Side-chain preferences at a nanobody interface with rat C-type lectin domain family 4 member A

The starting design was a 124-residue nanobody modelled against the lectin domain of rat C-type lectin domain family 4 member A. Its third hypervariable loop ran alongside a strand near the end of the target and reached onto the neighboring helices. Every structure and binding outcome described here came from computation, not experiment.

Target sequence: SKASWSESEKNCFSMGAHLLVIHSKEEQDFITGILNRDAAYFIGLWDSGHRQWQWVSQTPYNASATFWHKGEPSSDDEKCVIINHLNSGWGWNDIPCSGKQQSVCQM

Starting design: QVQLVESGGGLVQPGGSLRLSCAASGFTFRDHAMNWVRQPPGKGLEWVSAISDSNGGTYYADSVEGRFTIIRDNDKKMVYLQMTSLKTEDTAVYYCARVEILNGNLIFINHDPEGQGTQVTVSS

This is the structural model for those sequences.
Amino acid sequence: SKASWSESEKNCFSMGAHLLVIHSKEEQDFITGILNRDAAYFIGLWDSGHRQWQWVSQTPYNASATFWHKGEPSSDDEKCVIINHLNSGWGWNDIPCSGKQQSVCQM
Amino acid sequence: QVQLVESGGGLVQPGGSLRLSCAASGFTFRDHAMNWVRQPPGKGLEWVSAISDSNGGTYYADSVEGRFTIIRDNDKKMVYLQMTSLKTEDTAVYYCARVEILNGNLIFINHDPEGQGTQVTVSS
Repeated sequence: SKASWSESEKNCFSMGAHLLVIHSKEEQDFITGILNRDAAYFIGLWDSGHRQWQWVSQTPYNASATFWHKGEPSSDDEKCVIINHLNSGWGWNDIPCSGKQQSVCQM
Repeated sequence: QVQLVESGGGLVQPGGSLRLSCAASGFTFRDHAMNWVRQPPGKGLEWVSAISDSNGGTYYADSVEGRFTIIRDNDKKMVYLQMTSLKTEDTAVYYCARVEILNGNLIFINHDPEGQGTQVTVSS
């Protein structure tokens, strides 16, 4: 069931959860080890304006613990973040928040 | 090929007890944390309880803590929910599901229930 970022966060919230927050390489590696390589998944990272990346949990964004694909983030118009698999492996990409994707919730 | 089959629901009066069962097949059961979620009439899914894989940790929503007990049997590939002191607000369709646990956090991928669920109705 694919949904926009906002719809995905609402669905997580209805279960008492929020979109996934990733604090470390260990957490990134765990999550990507259980995801489907053929899908993209929204996580709880979004741009509140002018590349001010924020986690939904109010966890501070730590530029030293990020997993962007090479060359990302690439566009000011793309304010929501997915995890997906490319030839170079798993990583983060910014996409429009209106795009429909699968998602990961965390409680 | 993954199958989760819930059973044991029914009609019960407030203060009563029920034991829900979940039969699992099609995956390595002992390697997965399991949870119960429920859908009250006209509402979205609510998380109820979770049990970690072989380490035995249990987790409960505030609304059920002290009244419900989650139990697993790895040999039989079963998860149970022992419900006591039932209230009308416990009325819902109950589903079991796989869940991942990462650093004490429950991780849900593709939130849709995998089984058909079992109806619990608590009514005078």

Residues are numbered sequentially along each chain, without an antibody scheme. Binder L106 and F108 formed backbone hydrogen bonds with target M107 and C105, respectively. Binder L102 lay against target E27, F30 and I31, while binder I109 met a hydrophobic patch of target I34, L35, Y41 and V104.

In the first trial, N110→S left predicted binding about the same. The binder's asparagine had hydrogen-bonded to target Q102, whereas serine bonded to target S103, and binder L45 gained a backbone hydrogen bond to target S14. One set of polar contacts apparently replaced another, and the starting design was retained.

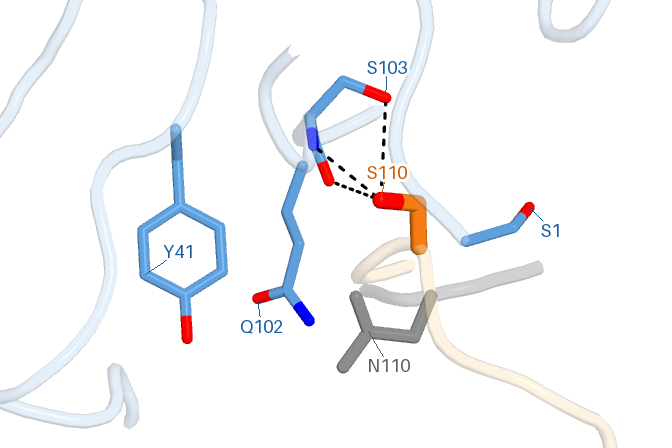
N110→S is shown near target Q102 and S103, with the old side chain gray, the new one orange and target residues blue. Each close-up shows one of several predicted models, with close polar atoms joined by dashes; the discussion ignores those that don't recur across predictions.

The second trial combined L102→Y with L106→I and was predicted to improve binding. Tyrosine kept the contacts with target E27 and F30 but lost I31, while isoleucine held target M107 as leucine had. Elsewhere, binder V37 and F108 gained packing against target M15 and A17, respectively. An aromatic ring may suit the surface around F30, although this trial could not separate the substitutions. Both were carried forward.

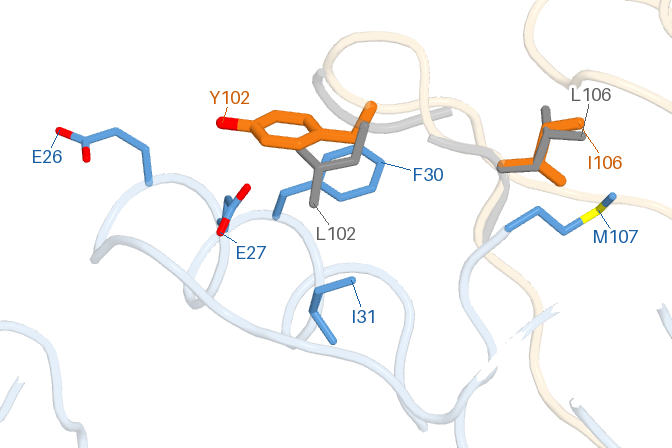
L102→Y and L106→I are shown with target E26, E27, F30, I31 and M107.

Y102→W and H111→I, in the third trial, gave a better predicted binder. Tryptophan extended along the target helix to E26 while keeping E27 and F30. Histidine had by then only grazed target S1, whereas isoleucine rested against target N11. Broader packing at either position could explain the gain, and the variant became the best design so far.

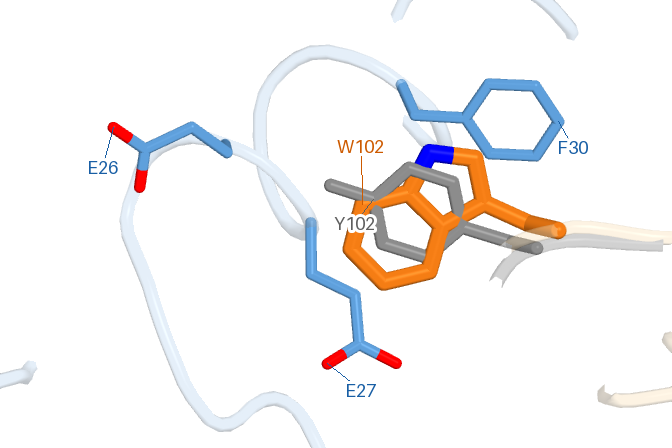
Y102→W is shown beside target E26, E27 and F30.

The fourth trial, I106→T with I109→L, was strongly disfavored by the calculation. The binder's isoleucines had contacted target M107 and the patch around target L35 and Y41, but the variant could not be placed reliably, so its contacts were unknown. Threonine adds polarity and leucine moves a branch point, and either might have disturbed the fit. Neither was kept.

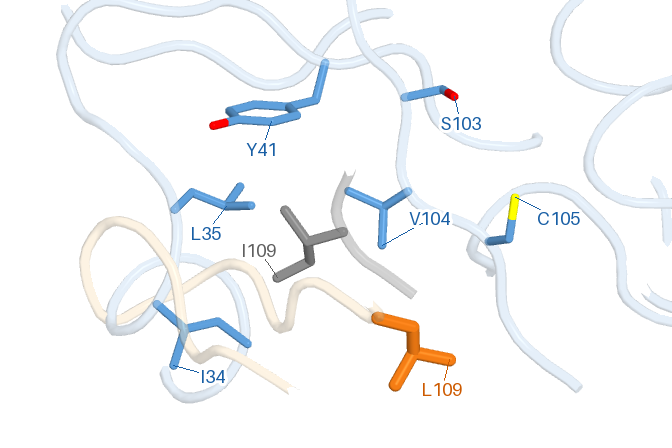
I109→L is laid onto the earlier design's pose, near target I34, L35, Y41 and V104.

In the fifth trial, N105→I was predicted to stabilize the complex. Both side chains made only glancing contact with target Q106 and M107, so the contacts did not explain the gain. The substitution joined W102, I106 and I111 in the best design so far.

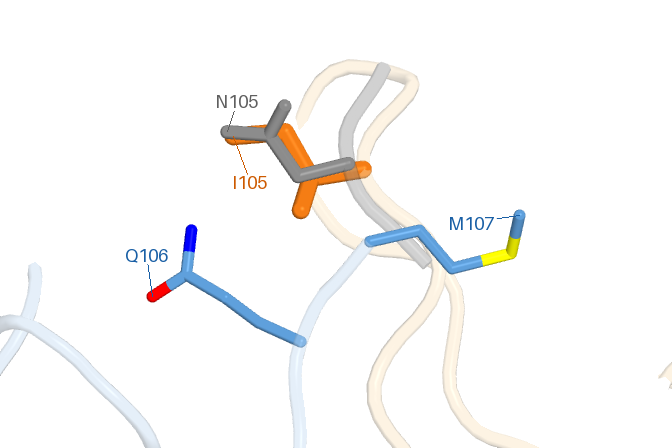
N105→I is shown with target Q106 and M107.

The sixth trial paired E100→K with F108→I and produced a much poorer predicted binder. Lysine touched target I34 as glutamate had, despite the reversed charge. Phenylalanine had spanned target M15, A17, C105 and M107, but isoleucine kept only the packing on M107 and the backbone bond to C105. Lost hydrophobic coverage was a plausible cause, though a charge effect could not be excluded. The pair was dropped.

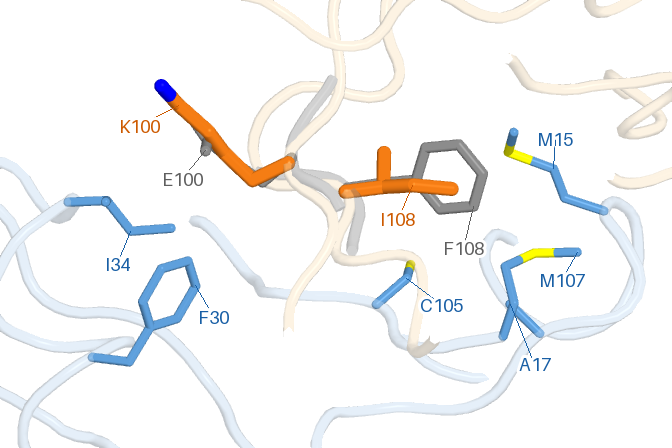
F108→I and E100→K are shown with target M15, A17, F30, I34, C105 and M107.

W102→K and I106→Y, the seventh trial, were predicted to impair binding severely and were set aside. No dependable pose emerged to compare with the earlier contacts at target E26, E27, F30 and M107. Lysine might seem a match for the glutamates, but it removed a broad ring, while tyrosine added bulk beside M107. Their separate effects remained unresolved.

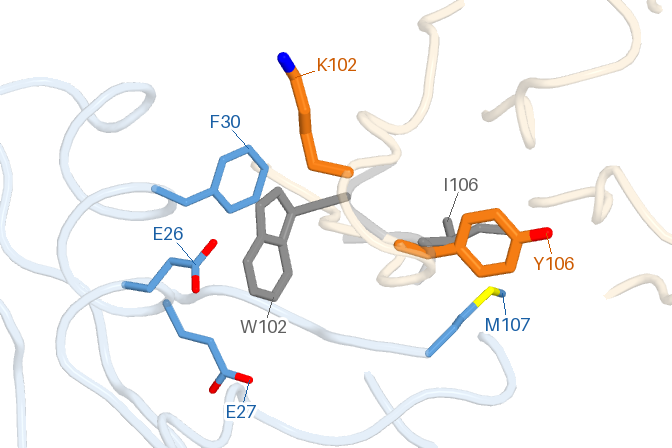
I106→Y and W102→K are shown with target E26, E27, F30 and M107.

The eighth trial made F108→I alone, which was predicted to destabilize the complex greatly. The backbone bond to target C105 survived, but packing shrank to target M15, with A17, C105 and M107 no longer covered. Binder N110 also lost its backbone bond to target S103. This substitution was therefore costly even without E100→K, probably because a short, branched side chain cannot reproduce a flat ring's fit. F108 was retained.

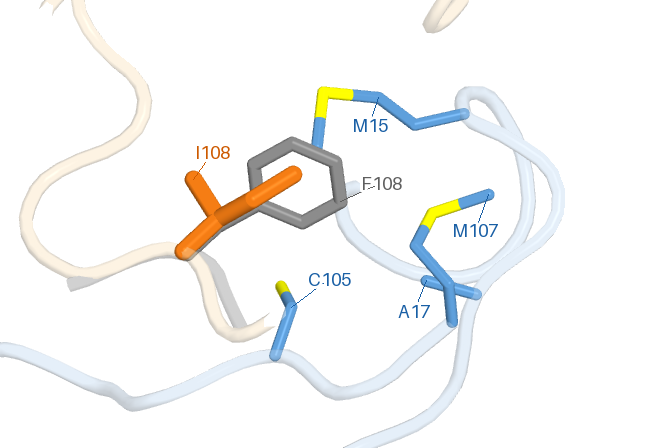
F108→I is shown among target M15, A17, C105 and M107.

In the ninth trial, I109→Y yielded a poorer predicted binder and was not kept. Isoleucine had touched target I34, L35, Y41 and V104, whereas tyrosine reached only I34. Binder N110 lost its backbone bond to target S103, and binder I111 left target N11, suggesting that the larger ring fitted the patch poorly and shifted the adjoining loop.

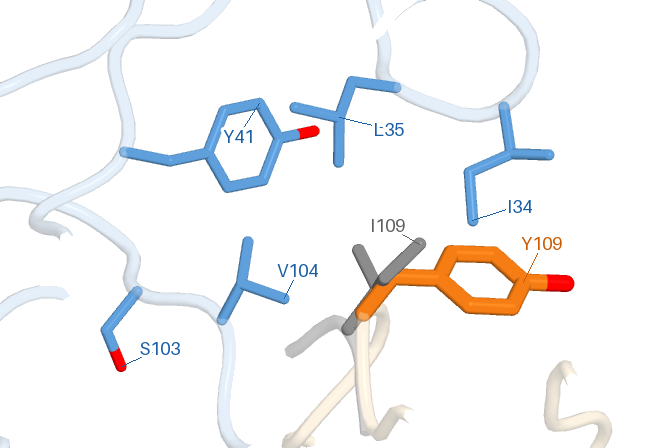
I109→Y is shown with target I34, L35, Y41, S103 and V104.

The tenth trial, F108→W, was heavily disfavored by the calculation. Tryptophan preserved the backbone bond to target C105 and the packing on target M15, C105 and M107, losing only A17. That small change hardly accounted for so large a penalty, although the site may be sensitive to ring size and shape. Phenylalanine stayed.

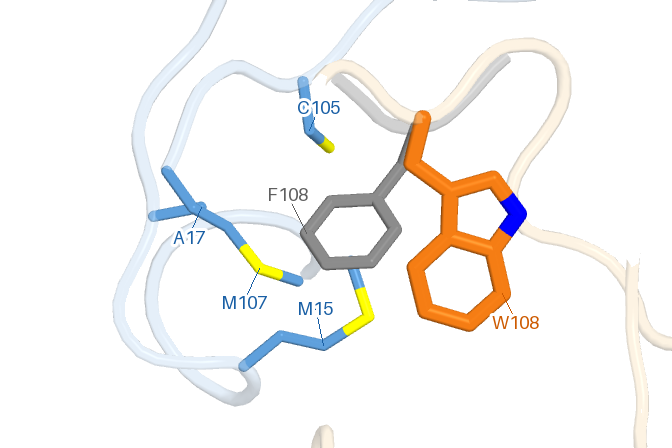
F108→W is shown among target M15, A17, C105 and M107.

I105→V with N110→R, in the eleventh trial, was predicted to impair binding sharply. The nanobody adopted a different pose. Valine met target C105, where isoleucine had only brushed Q106 and M107, and arginine lay against target M107, giving up asparagine's bonds to target Q102 and S103. The long, charged side chain may not have fitted the original site, but its role was not isolated. Both substitutions were discarded.

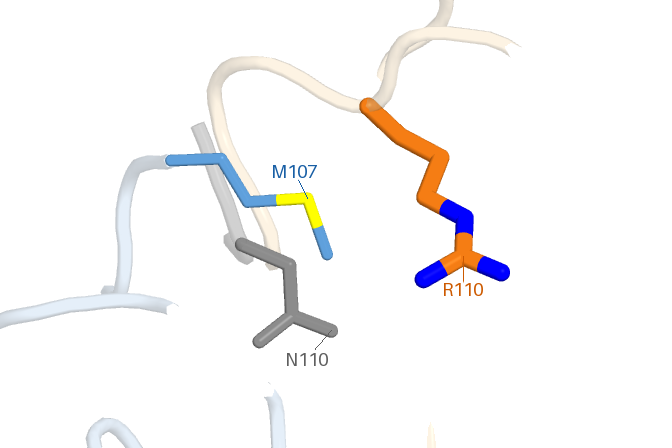
N110→R is shown near target M107, with the old binder laid onto the new pose.

In the twelfth trial, F108→G gave a far poorer predicted binder, which was not carried forward. Its position on the target was uncertain. Glycine removes the ring that had covered target M15, A17, C105 and M107, and its flexibility may also have loosened the backbone pairing.

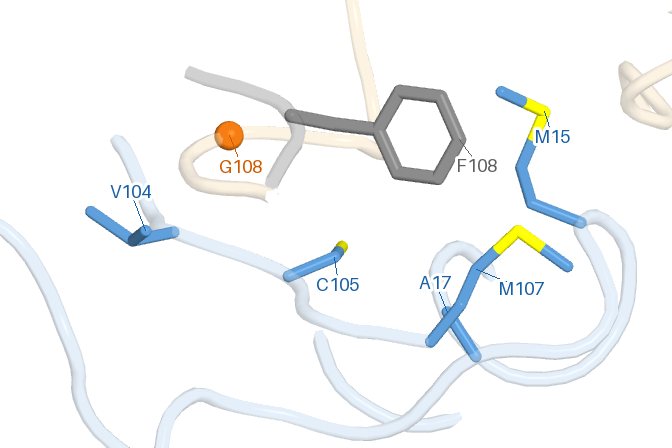
F108→G is laid onto the earlier design's pose, near target M15, A17, C105 and M107.

The thirteenth trial, N110→I, was predicted to destabilize the complex markedly. Isoleucine kept the backbone bond to target S103 and found new packing against target C12 and C105, but forfeited the hydrogen bond to target Q102. Binder I111 also lost target N11. Since serine had been tolerated earlier without the Q102 bond, the position seemed to prefer a small polar residue more than any one partner. N110 remained.

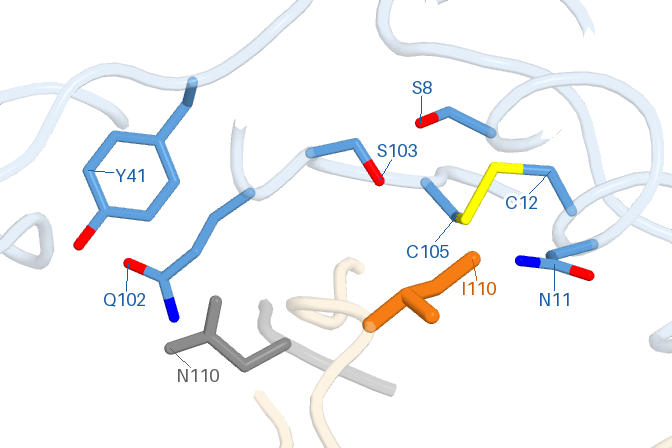
N110→I is shown with target N11, C12, Q102, S103 and C105.

I106→L and I107→T, the fourteenth trial, were strongly disfavored by the calculation and were not adopted. Leucine maintained the contacts with target M107, and threonine still touched target I31. The losses lay elsewhere: binder V37 left target M15, and binder N110 and D112 lost hydrogen bonds to target S103 and S1, respectively. A hydroxyl group may have been poorly suited to the nonpolar surface of I31.

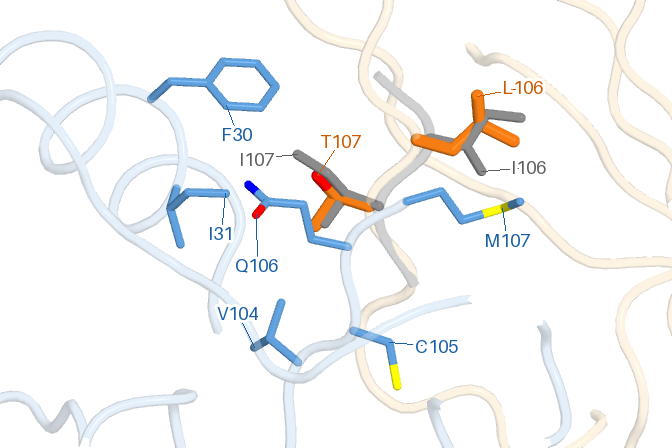
I106→L and I107→T are shown with target F30, I31, Q106 and M107.

In the fifteenth trial, W102→M was predicted to impair binding. Methionine retained target E27 and F30 but not E26, and binder I107 lost contact with target I31. A flexible chain probably covered this helix less effectively than the broad indole ring, so tryptophan was kept.

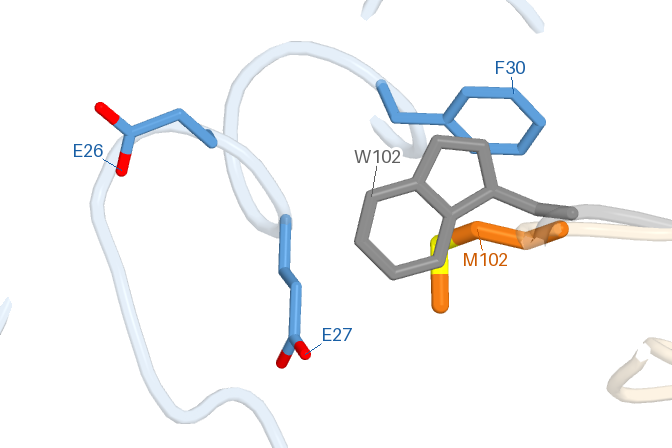
W102→M is shown beside target E26, E27 and F30.

The sixteenth trial made I106→L alone and left predicted binding essentially unchanged. Leucine reproduced the backbone bond and packing with target M107, although binder F108 lost target A17. This pointed to I107→T, alone or in combination, as the source of the fourteenth trial's penalty. The best design so far kept I106.

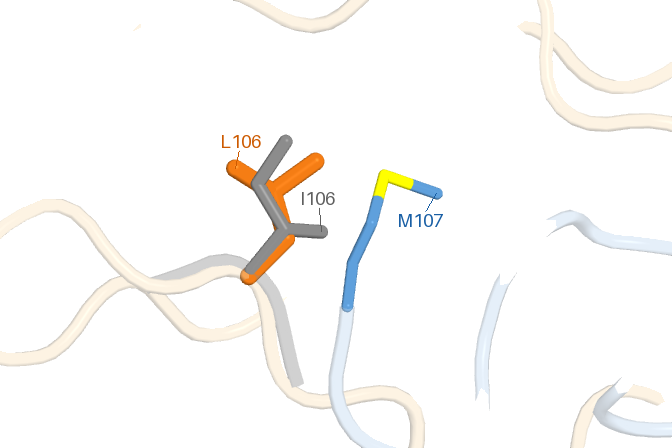
I106→L is shown beside target M107.

The best design overall came from the fifth trial. It carried L102→W, N105→I, L106→I and H111→I, had a confidently modelled interface, and was a far better predicted binder than the start.

Final design: QVQLVESGGGLVQPGGSLRLSCAASGFTFRDHAMNWVRQPPGKGLEWVSAISDSNGGTYYADSVEGRFTIIRDNDKKMVYLQMTSLKTEDTAVYYCARVEIWNGIIIFINIDPEGQGTQVTVSS

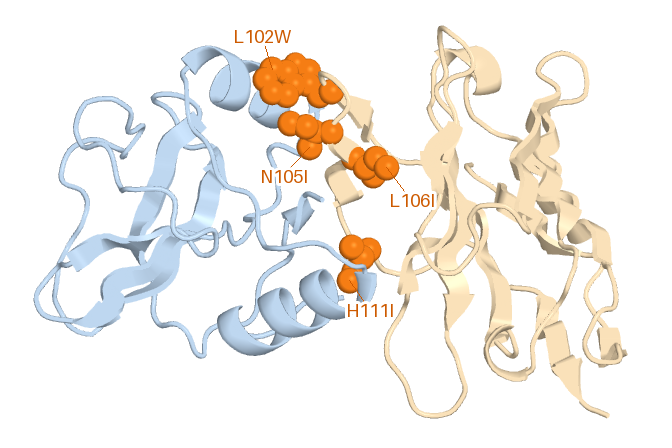
The final complex is shown with the target pale blue, the binder pale orange and the side chains that differ from the start as orange spheres.

Against this target, the predictions favored a loop that paired its backbone with target S103, C105 and M107 while covering the adjacent hydrophobic surfaces. On the binder, they favored phenylalanine at 108, a broad aromatic residue at 102, isoleucine at 109 and a small polar residue at 110. Leucine and isoleucine served about equally at 106. Isoleucine was also preferred at 105, for no evident structural reason, and possibly at 107 and 111, where the evidence came from paired substitutions. The changes to avoid, by these calculations, were shrinking or enlarging F108, placing tyrosine at 109 or methionine at 102, and introducing isoleucine, or perhaps arginine, at 110.